User: The binder covers a mostly helical surface of a DUF86 domain-containing protein from Pseudonocardiales, where charged residues border a hydrophobic patch.

Target: MDAAPGPRVDGRSPMTPRRLDPSIVQARLSVMRGLLDDLAEVDAAGEPPLADNRMLRHGVERILTQLVEVATTINEHVAGARLQRVATSYRESFELAEECGLIDKQLRDDLLPSVGMRNVLVHEYLEIDLQKVVLAVPLALSCYRRYVQQVAAFVIRVD

Starting minibinder, 64 residues: MSRRERRRRRRNMERFAEEAKDLPPELIEPLLWWYFGGKSVEELDPEERREFERALERAKRRER

Structure prediction before any mutation:
Amino acid sequence: MDAAPGPRVDGRSPMTPRRLDPSIVQARLSVMRGLLDDLAEVDAAGEPPLADNRMLRHGVERILTQLVEVATTINEHVAGARLQRVATSYRESFELAEECGLIDKQLRDDLLPSVGMRNVLVHEYLEIDLQKVVLAVPLALSCYRRYVQQVAAFVIRVD
Amino acid sequence: MSRRERRRRRRNMERFAEEAKDLPPELIEPLLWWYFGGKSVEELDPEERREFERALERAKRRER
Repeated sequence: MDAAPGPRVDGRSPMTPRRLDPSIVQARLSVMRGLLDDLAEVDAAGEPPLADNRMLRHGVERILTQLVEVATTINEHVAGARLQRVATSYRESFELAEECGLIDKQLRDDLLPSVGMRNVLVHEYLEIDLQKVVLAVPLALSCYRRYVQQVAAFVIRVD
Repeated sequence: MSRRERRRRRRNMERFAEEAKDLPPELIEPLLWWYFGGKSVEELDPEERREFERALERAKRRER
């Protein structure tokens, strides 16, 4: 019986260290840039559209949670490649990102409040206070732009 | 509370106090929410409450 090479159906084996794949990071950064462009548009429009448009507020809340979640996927890829570690929480993923040199200590500390925000947003059964959304937009925009900048610089350095 | 957690809490309180200097009173509680992991005013410990009340009072005075 002649066995031809077939397609590989098995997942990747973790027996060897995973390699950092810059294309995975760059694809995630592209998603984040789109989210940040949308958030910047909301920031420029200010409070009145948010006060009058419940769908817009839900959209903004989703953008805020997606920023944290996408960043976590980058953090976990890099931590797996550089430290052979798996984060057990969103907060730990940012701690590991700093340990890898993906982001500096100041940016890690600036990002960690956004994890608390994400946890509230995904578990909130009541509509979040408008003023919290209004404040979160510029804060998230500022720290996640810095995240994109530091991560992009990291990929260039290691490529 | 670990040493690392105590340092982070201190930095968050300092950041809260610094950023509160430029905010109107109605944004002081939202700023607290951001820096203290989504805590409400009712969930603050005595030190956190003092910083919140100080920041709120300063903001009210600035608006006069």

How do they meet?

Reply: Arginines on the binder's first helix pair with the target's E95, D109 and D110, while its second helix lies across the patch around target M117, L135 and L139. All structures and binding changes here are computed by a prediction model, not measured.

User: The first round is R8K/R15Y. On the target, R8 pairs with E95, rests on L112 and sits near the like-charged R91, while R15 pairs with D110. How is the favourability of binding affected?

Reply: It is predicted to go down, and the starting design stays. The variant cannot be placed reliably. Lysine keeps its charge but tyrosine does not, so losing the D110 salt bridge is a plausible cost.

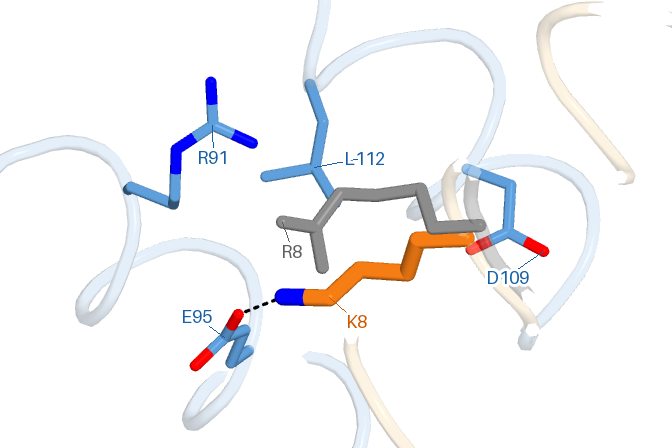
R8K near target R91, E95, D109 and L112, with the old side chain gray, the new one orange and target residues blue. Throughout, dashed lines are the polar contacts of just the one model drawn; a bond that most other predictions lack is treated as absent in the text.

User: Is the binder improved by R15L/W33H? Besides R15, this changes the second helix's W33, which lies against target M117, V120 and K132.

Reply: It appears not; predicted binding worsens, with no dependable pose. Leucine cannot pair with D110, and histidine offers less hydrophobic surface than tryptophan. Either could be responsible.

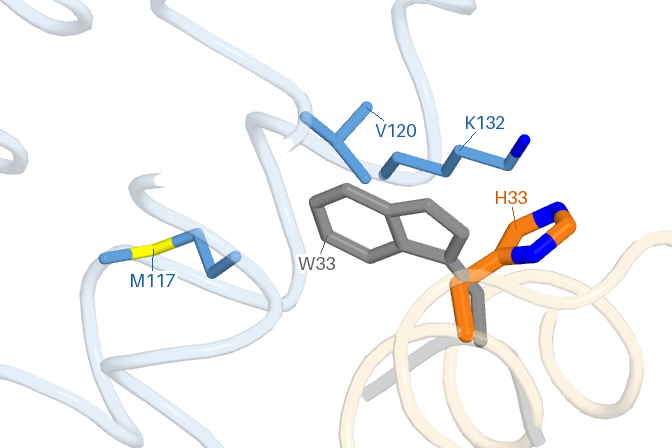
W33H overlaid on the earlier pose, with target M117, V120 and K132.

User: R4N/W33M changes that tryptophan and R4, which pairs with target E95. What is the impact on the bound state?

Reply: It is predicted to be destabilised, and the arrangement is uncertain. Asparagine gives up the charge, and flexible methionine may be a poor substitute for a broad, rigid ring.

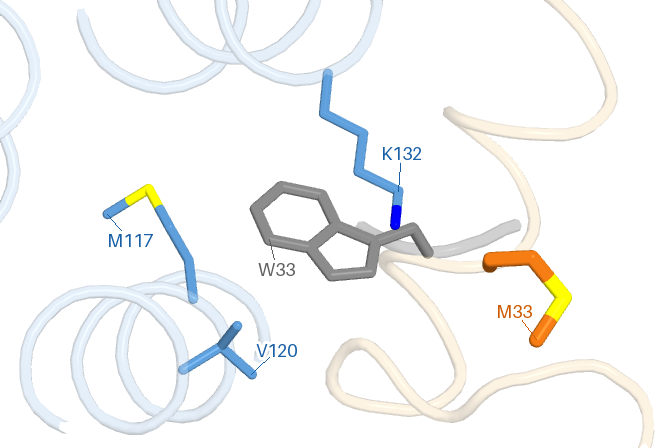
W33M overlaid on the earlier pose, with target M117, V120 and K132.

User: Next is R8Y/W34Y/Y35F. R8 sits by target R91, E95 and L112, W34 covers target P113, S114, M117, A136, L139 and A140, and Y35 only grazes P113. How does binding respond?

Reply: Its predicted favourability goes up greatly, making this the best design so far. Y8 rests on target D109 and L112, Y34 keeps P113, M117, A136 and L139, and F35 meets P113 and L139. Binder R11 and E19 gain contacts with target Q106 and L139 respectively, though R4 loses its salt bridge. Relieving repulsion from R91 and fitting the patch better may both help, but the mutations share the credit.

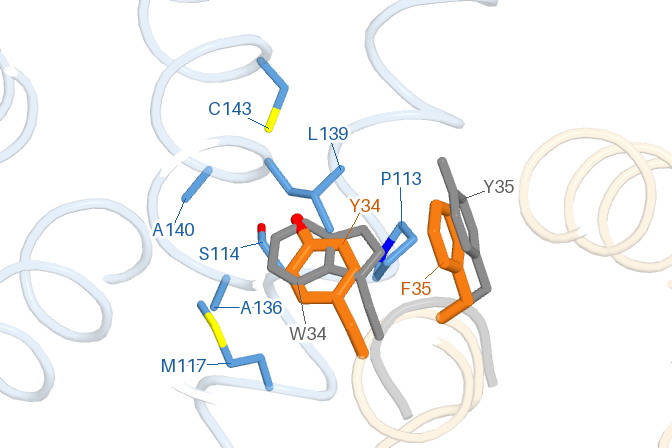
W34Y/Y35F among target P113, S114, M117, A136, L139, A140 and C143.

User: Does L27K improve on that? L27, on the second helix, touches target Q131.

Reply: It appears so; predicted binding strengthens, and K27 is carried forward. It lies against target L135, which binder L31 stops touching. Lysine's long carbon chain may cover the leucine while leaving its charge in water.

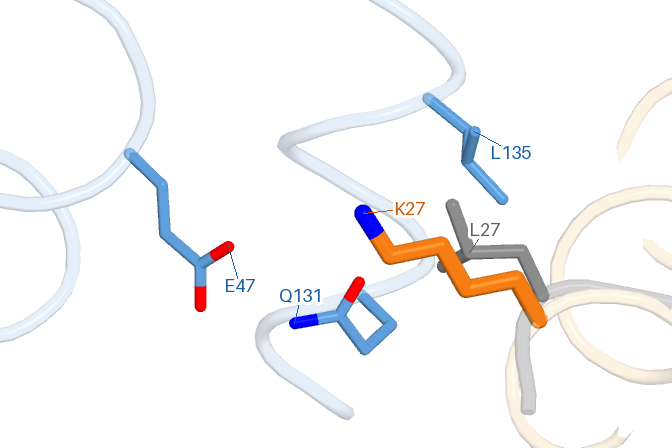
L27K with target E47, Q131 and L135.

User: M13E/L32A changes residues on the first and second helices that have no lasting target contact. What happens to the bound state?

Reply: It is predicted to be stabilised, giving a new best design so far. Neither new residue contacts the target steadily, but binder R4 regains its bridge to target E95, and R15 hydrogen-bonds to the backbone of target D110. Any effect seems indirect, and the contacts do not reveal its cause.

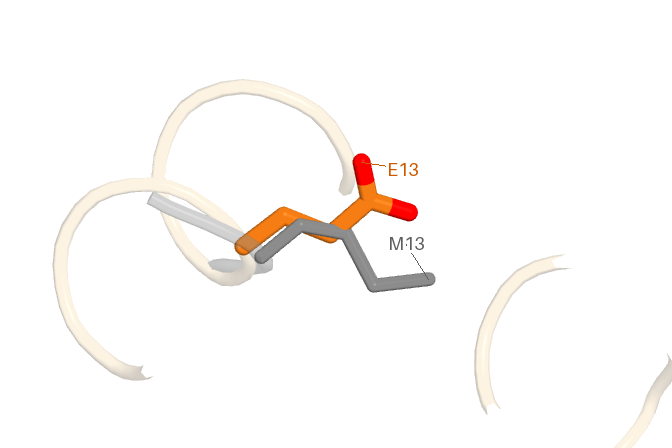
M13E, with no target residue close enough to be drawn.

User: In R15A/Y34H/F35L, R15 holds target D110, Y34 sits among target P113, M117, A136 and L139, and F35 touches L139. How is binding affected?

Reply: Its predicted favourability falls sharply, and no credible pose emerges. Alanine removes the salt bridge while both rings give way to smaller side chains, probably weakening the charged and hydrophobic contacts together.

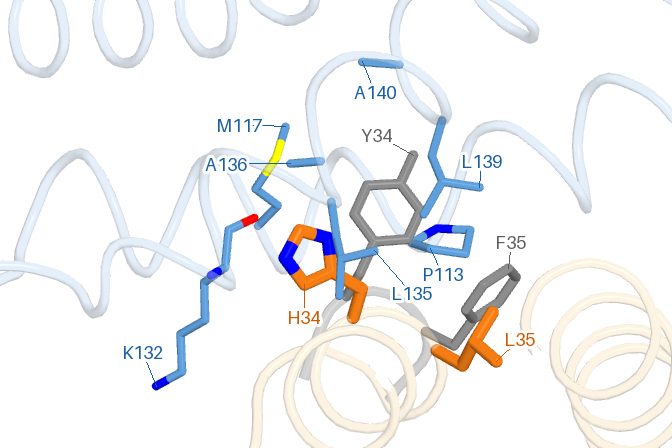
Y34H/F35L overlaid on the earlier pose, with target P113, M117, K132, L135, A136, L139 and A140.

User: Is the binder improved by R4E/F52Y? R4 pairs with target E95 but also lies against the positive R108. F52, on the third helix, has no steady target contact.

Reply: It appears so in the prediction, and this becomes the best design so far. E4 forms salt bridges with target K105 and R108, despite the nearby D109. Binder R11 gains a bridge to D109, while R15 loses its backbone hydrogen bond. Turning repulsion into attraction is the likely reason, although Y52, still off the interface, could contribute.

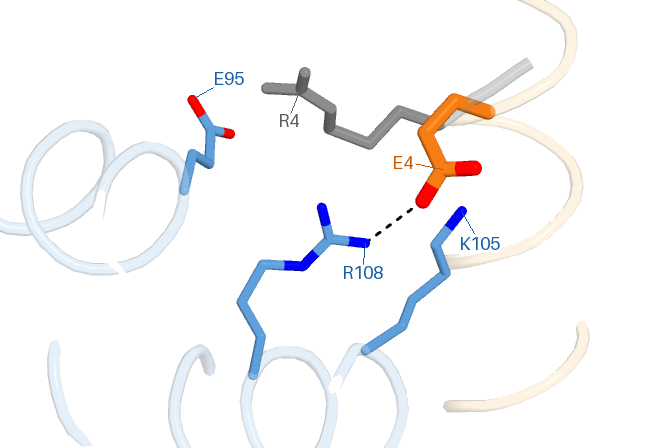
R4E with target E95, K105 and R108.

User: E19R/W33F/Y34D changes E19, which touches target L139, and the rings flanking target M117. How does the bound state fare?

Reply: It is predicted to be strongly destabilised, with no trustworthy placement. Aspartate would put a charge into the hydrophobic patch, which is usually costly, though the smaller ring at 33 and the charge reversal at 19 may also matter.

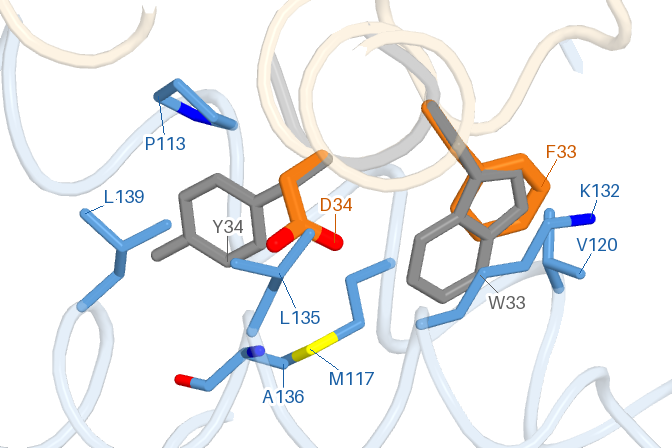
Y34D/W33F overlaid on the earlier pose, with target P113, M117, V120, K132, L135, A136 and L139.

User: E4R/W33Y/Y34W changes the partner of target K105 and R108 and swaps the rings beside target M117. What happens to the favourability of binding?

Reply: It is predicted to go down. R4 pairs with target E99 but faces R108 again. Y33 trades target V120 for I128, W34 adds S114 and A140, and binder E19 loses target L139. The renewed repulsion or the altered ring fit may outweigh the larger footprint at 34.

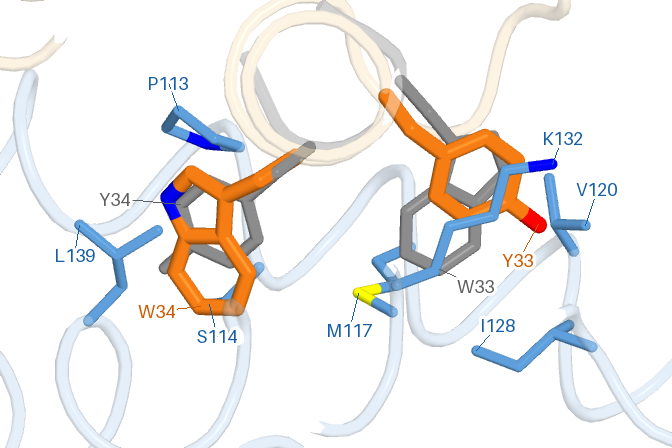
Y34W/W33Y with target P113, S114, M117, V120, I128, K132 and L139.

User: Does E4Y/W33Q/F35V help? On the target, E4 bridges to K105 and R108, W33 covers M117, V120 and K132, and F35 meets L139.

Reply: It appears not; predicted binding worsens greatly, and the pose is unresolved. Tyrosine cannot form those salt bridges, and polar glutamine and short valine probably leave the patch poorly covered.

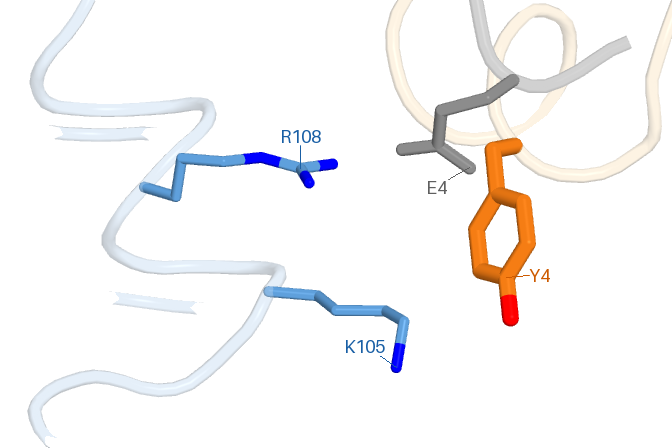
E4Y with target K105 and R108.

User: Y34A/F35Y/G38A changes both rings touching target L139, plus a loop glycine that brushes target G116 and V120. What is the effect on the bound state?

Reply: It is predicted to be much less stable, with no clear binding position. Alanine would leave a gap where Y34 sits. A hydroxyl at 35 or a methyl in the close-lying loop could add to the cost.

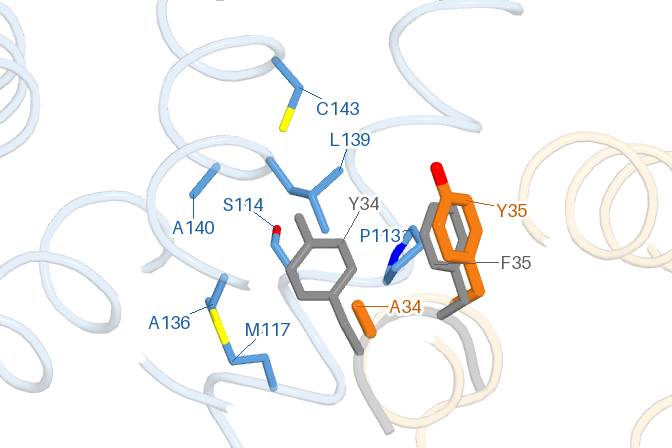
Y34A/F35Y overlaid on the earlier pose, with target P113, S114, M117, A136, L139, A140 and C143.

User: With E4Y/E5D, the old residues pair with target K105 and R108, and with target R91, respectively. How is binding affected?

Reply: Its predicted favourability goes down. D5 keeps the R91 bridge, whereas Y4 merely skims R108. That points to the lost charge at 4, although the shorter acid at 5 is not tested alone.

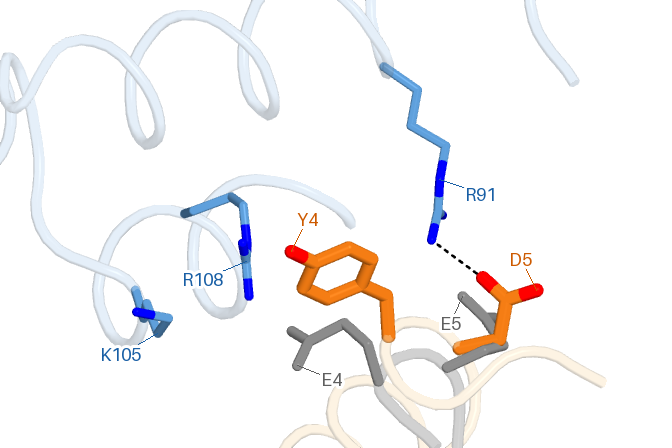
E4Y/E5D with target R91, K105 and R108.

User: Is Y8F/P30W/W33Y an improvement? On the target, Y8 rests on D109 and L112, P30 nestles against Q131, K132 and L135, and W33 covers M117, V120 and K132.

Reply: It appears not; predicted binding is far weaker, and the binder cannot be placed with certainty. Y33 still allows a pose in the ring swap, so suspicion falls on tryptophan crowding proline's snug site, though the hydroxyl lost at 8 may count too.

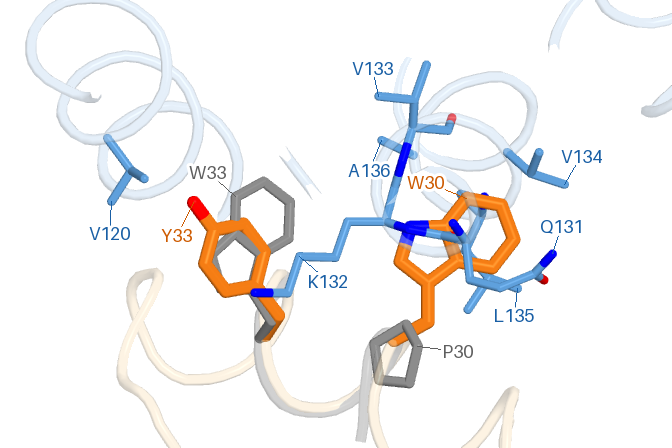
P30W/W33Y overlaid on the earlier pose, with target V120, Q131, K132, V133, V134, L135 and A136.

User: In L23I/E29L/F35Y, the loop residue L23 grazes target L135, E29 sits near the like-charged target D129, and F35 touches target L139. How does the bound state change?

Reply: It is predicted to be greatly destabilised, and the binder adopts another pose. I23 and L29 make no steady contact, and Y35 only brushes target R157. The hydroxyl may suit the patch poorly, but the starting design has Y35 too, so it hardly explains the shift alone.

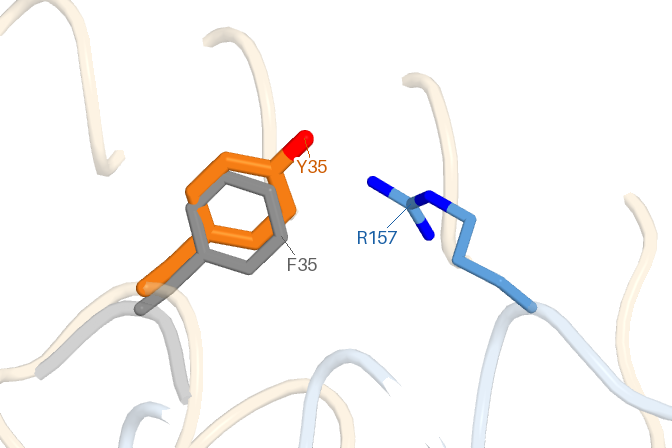
F35Y with the old binder overlaid on the new pose, beside target R157.

User: What does K27Q/Y34R do to the favourability of binding? K27 lies on target L135, and Y34 among target P113, M117, A136 and L139.

Reply: It is predicted to drop steeply, leaving no reliable pose. Arginine, like aspartate, would bring a charge into hydrophobic surroundings, and glutamine may cover L135 less well.

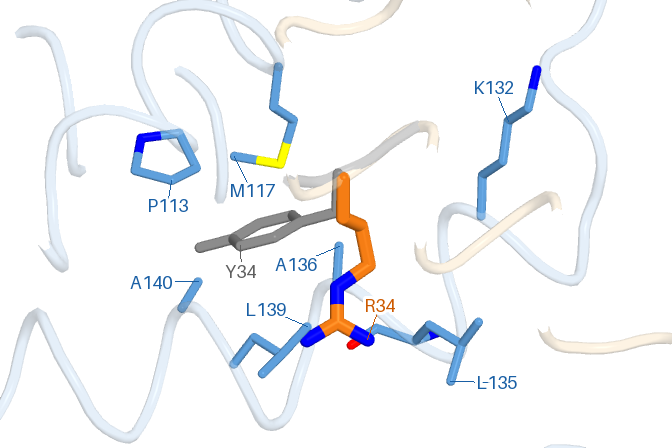
Y34R overlaid on the earlier pose, with target P113, M117, K132, L135, A136, L139 and A140.

User: Which design is best overall, and what does this target want?

Reply: The best carries R4E/R8Y/M13E/L27K/L32A/W34Y/Y35F/F52Y. It is predicted to bind far better than the start, with a confidently modelled interface.

Its sequence: MSREERRYRRRNEERFAEEAKDLPPEKIEPLAWYFFGGKSVEELDPEERREYERALERAKRRER

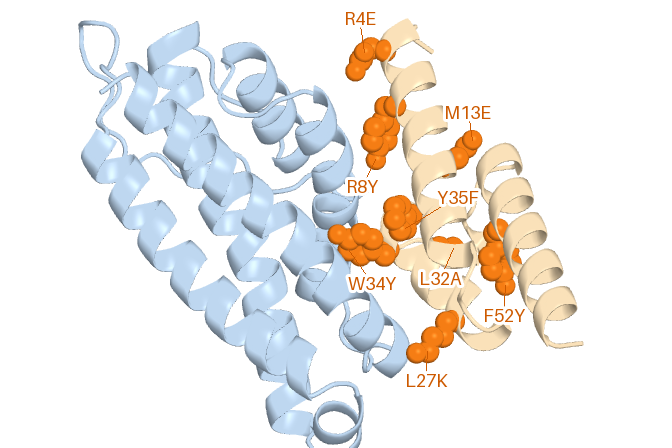
The whole final complex, with the target pale blue, the binder pale orange and side chains that differ from the start as orange spheres.

Most mutations come in groups, so preferences at single positions are inferences. On the binder's first helix, the predictions favour matched charges: acids at 4 and 5 for target K105, R108 and R91, and arginines at 7, 11 and 15 for target D109 and D110. Between them, a neutral tyrosine at 8 covers target L112.

On the second helix, they favour lysine at 27 over target L135, compact proline at 30, and W33, Y34 and F35 across target P113, M117, V120, A136 and L139. They argue against a positive or neutral residue at 4, losing R15, bulk at 30, a smaller side chain at 33, and a small or charged one at 34.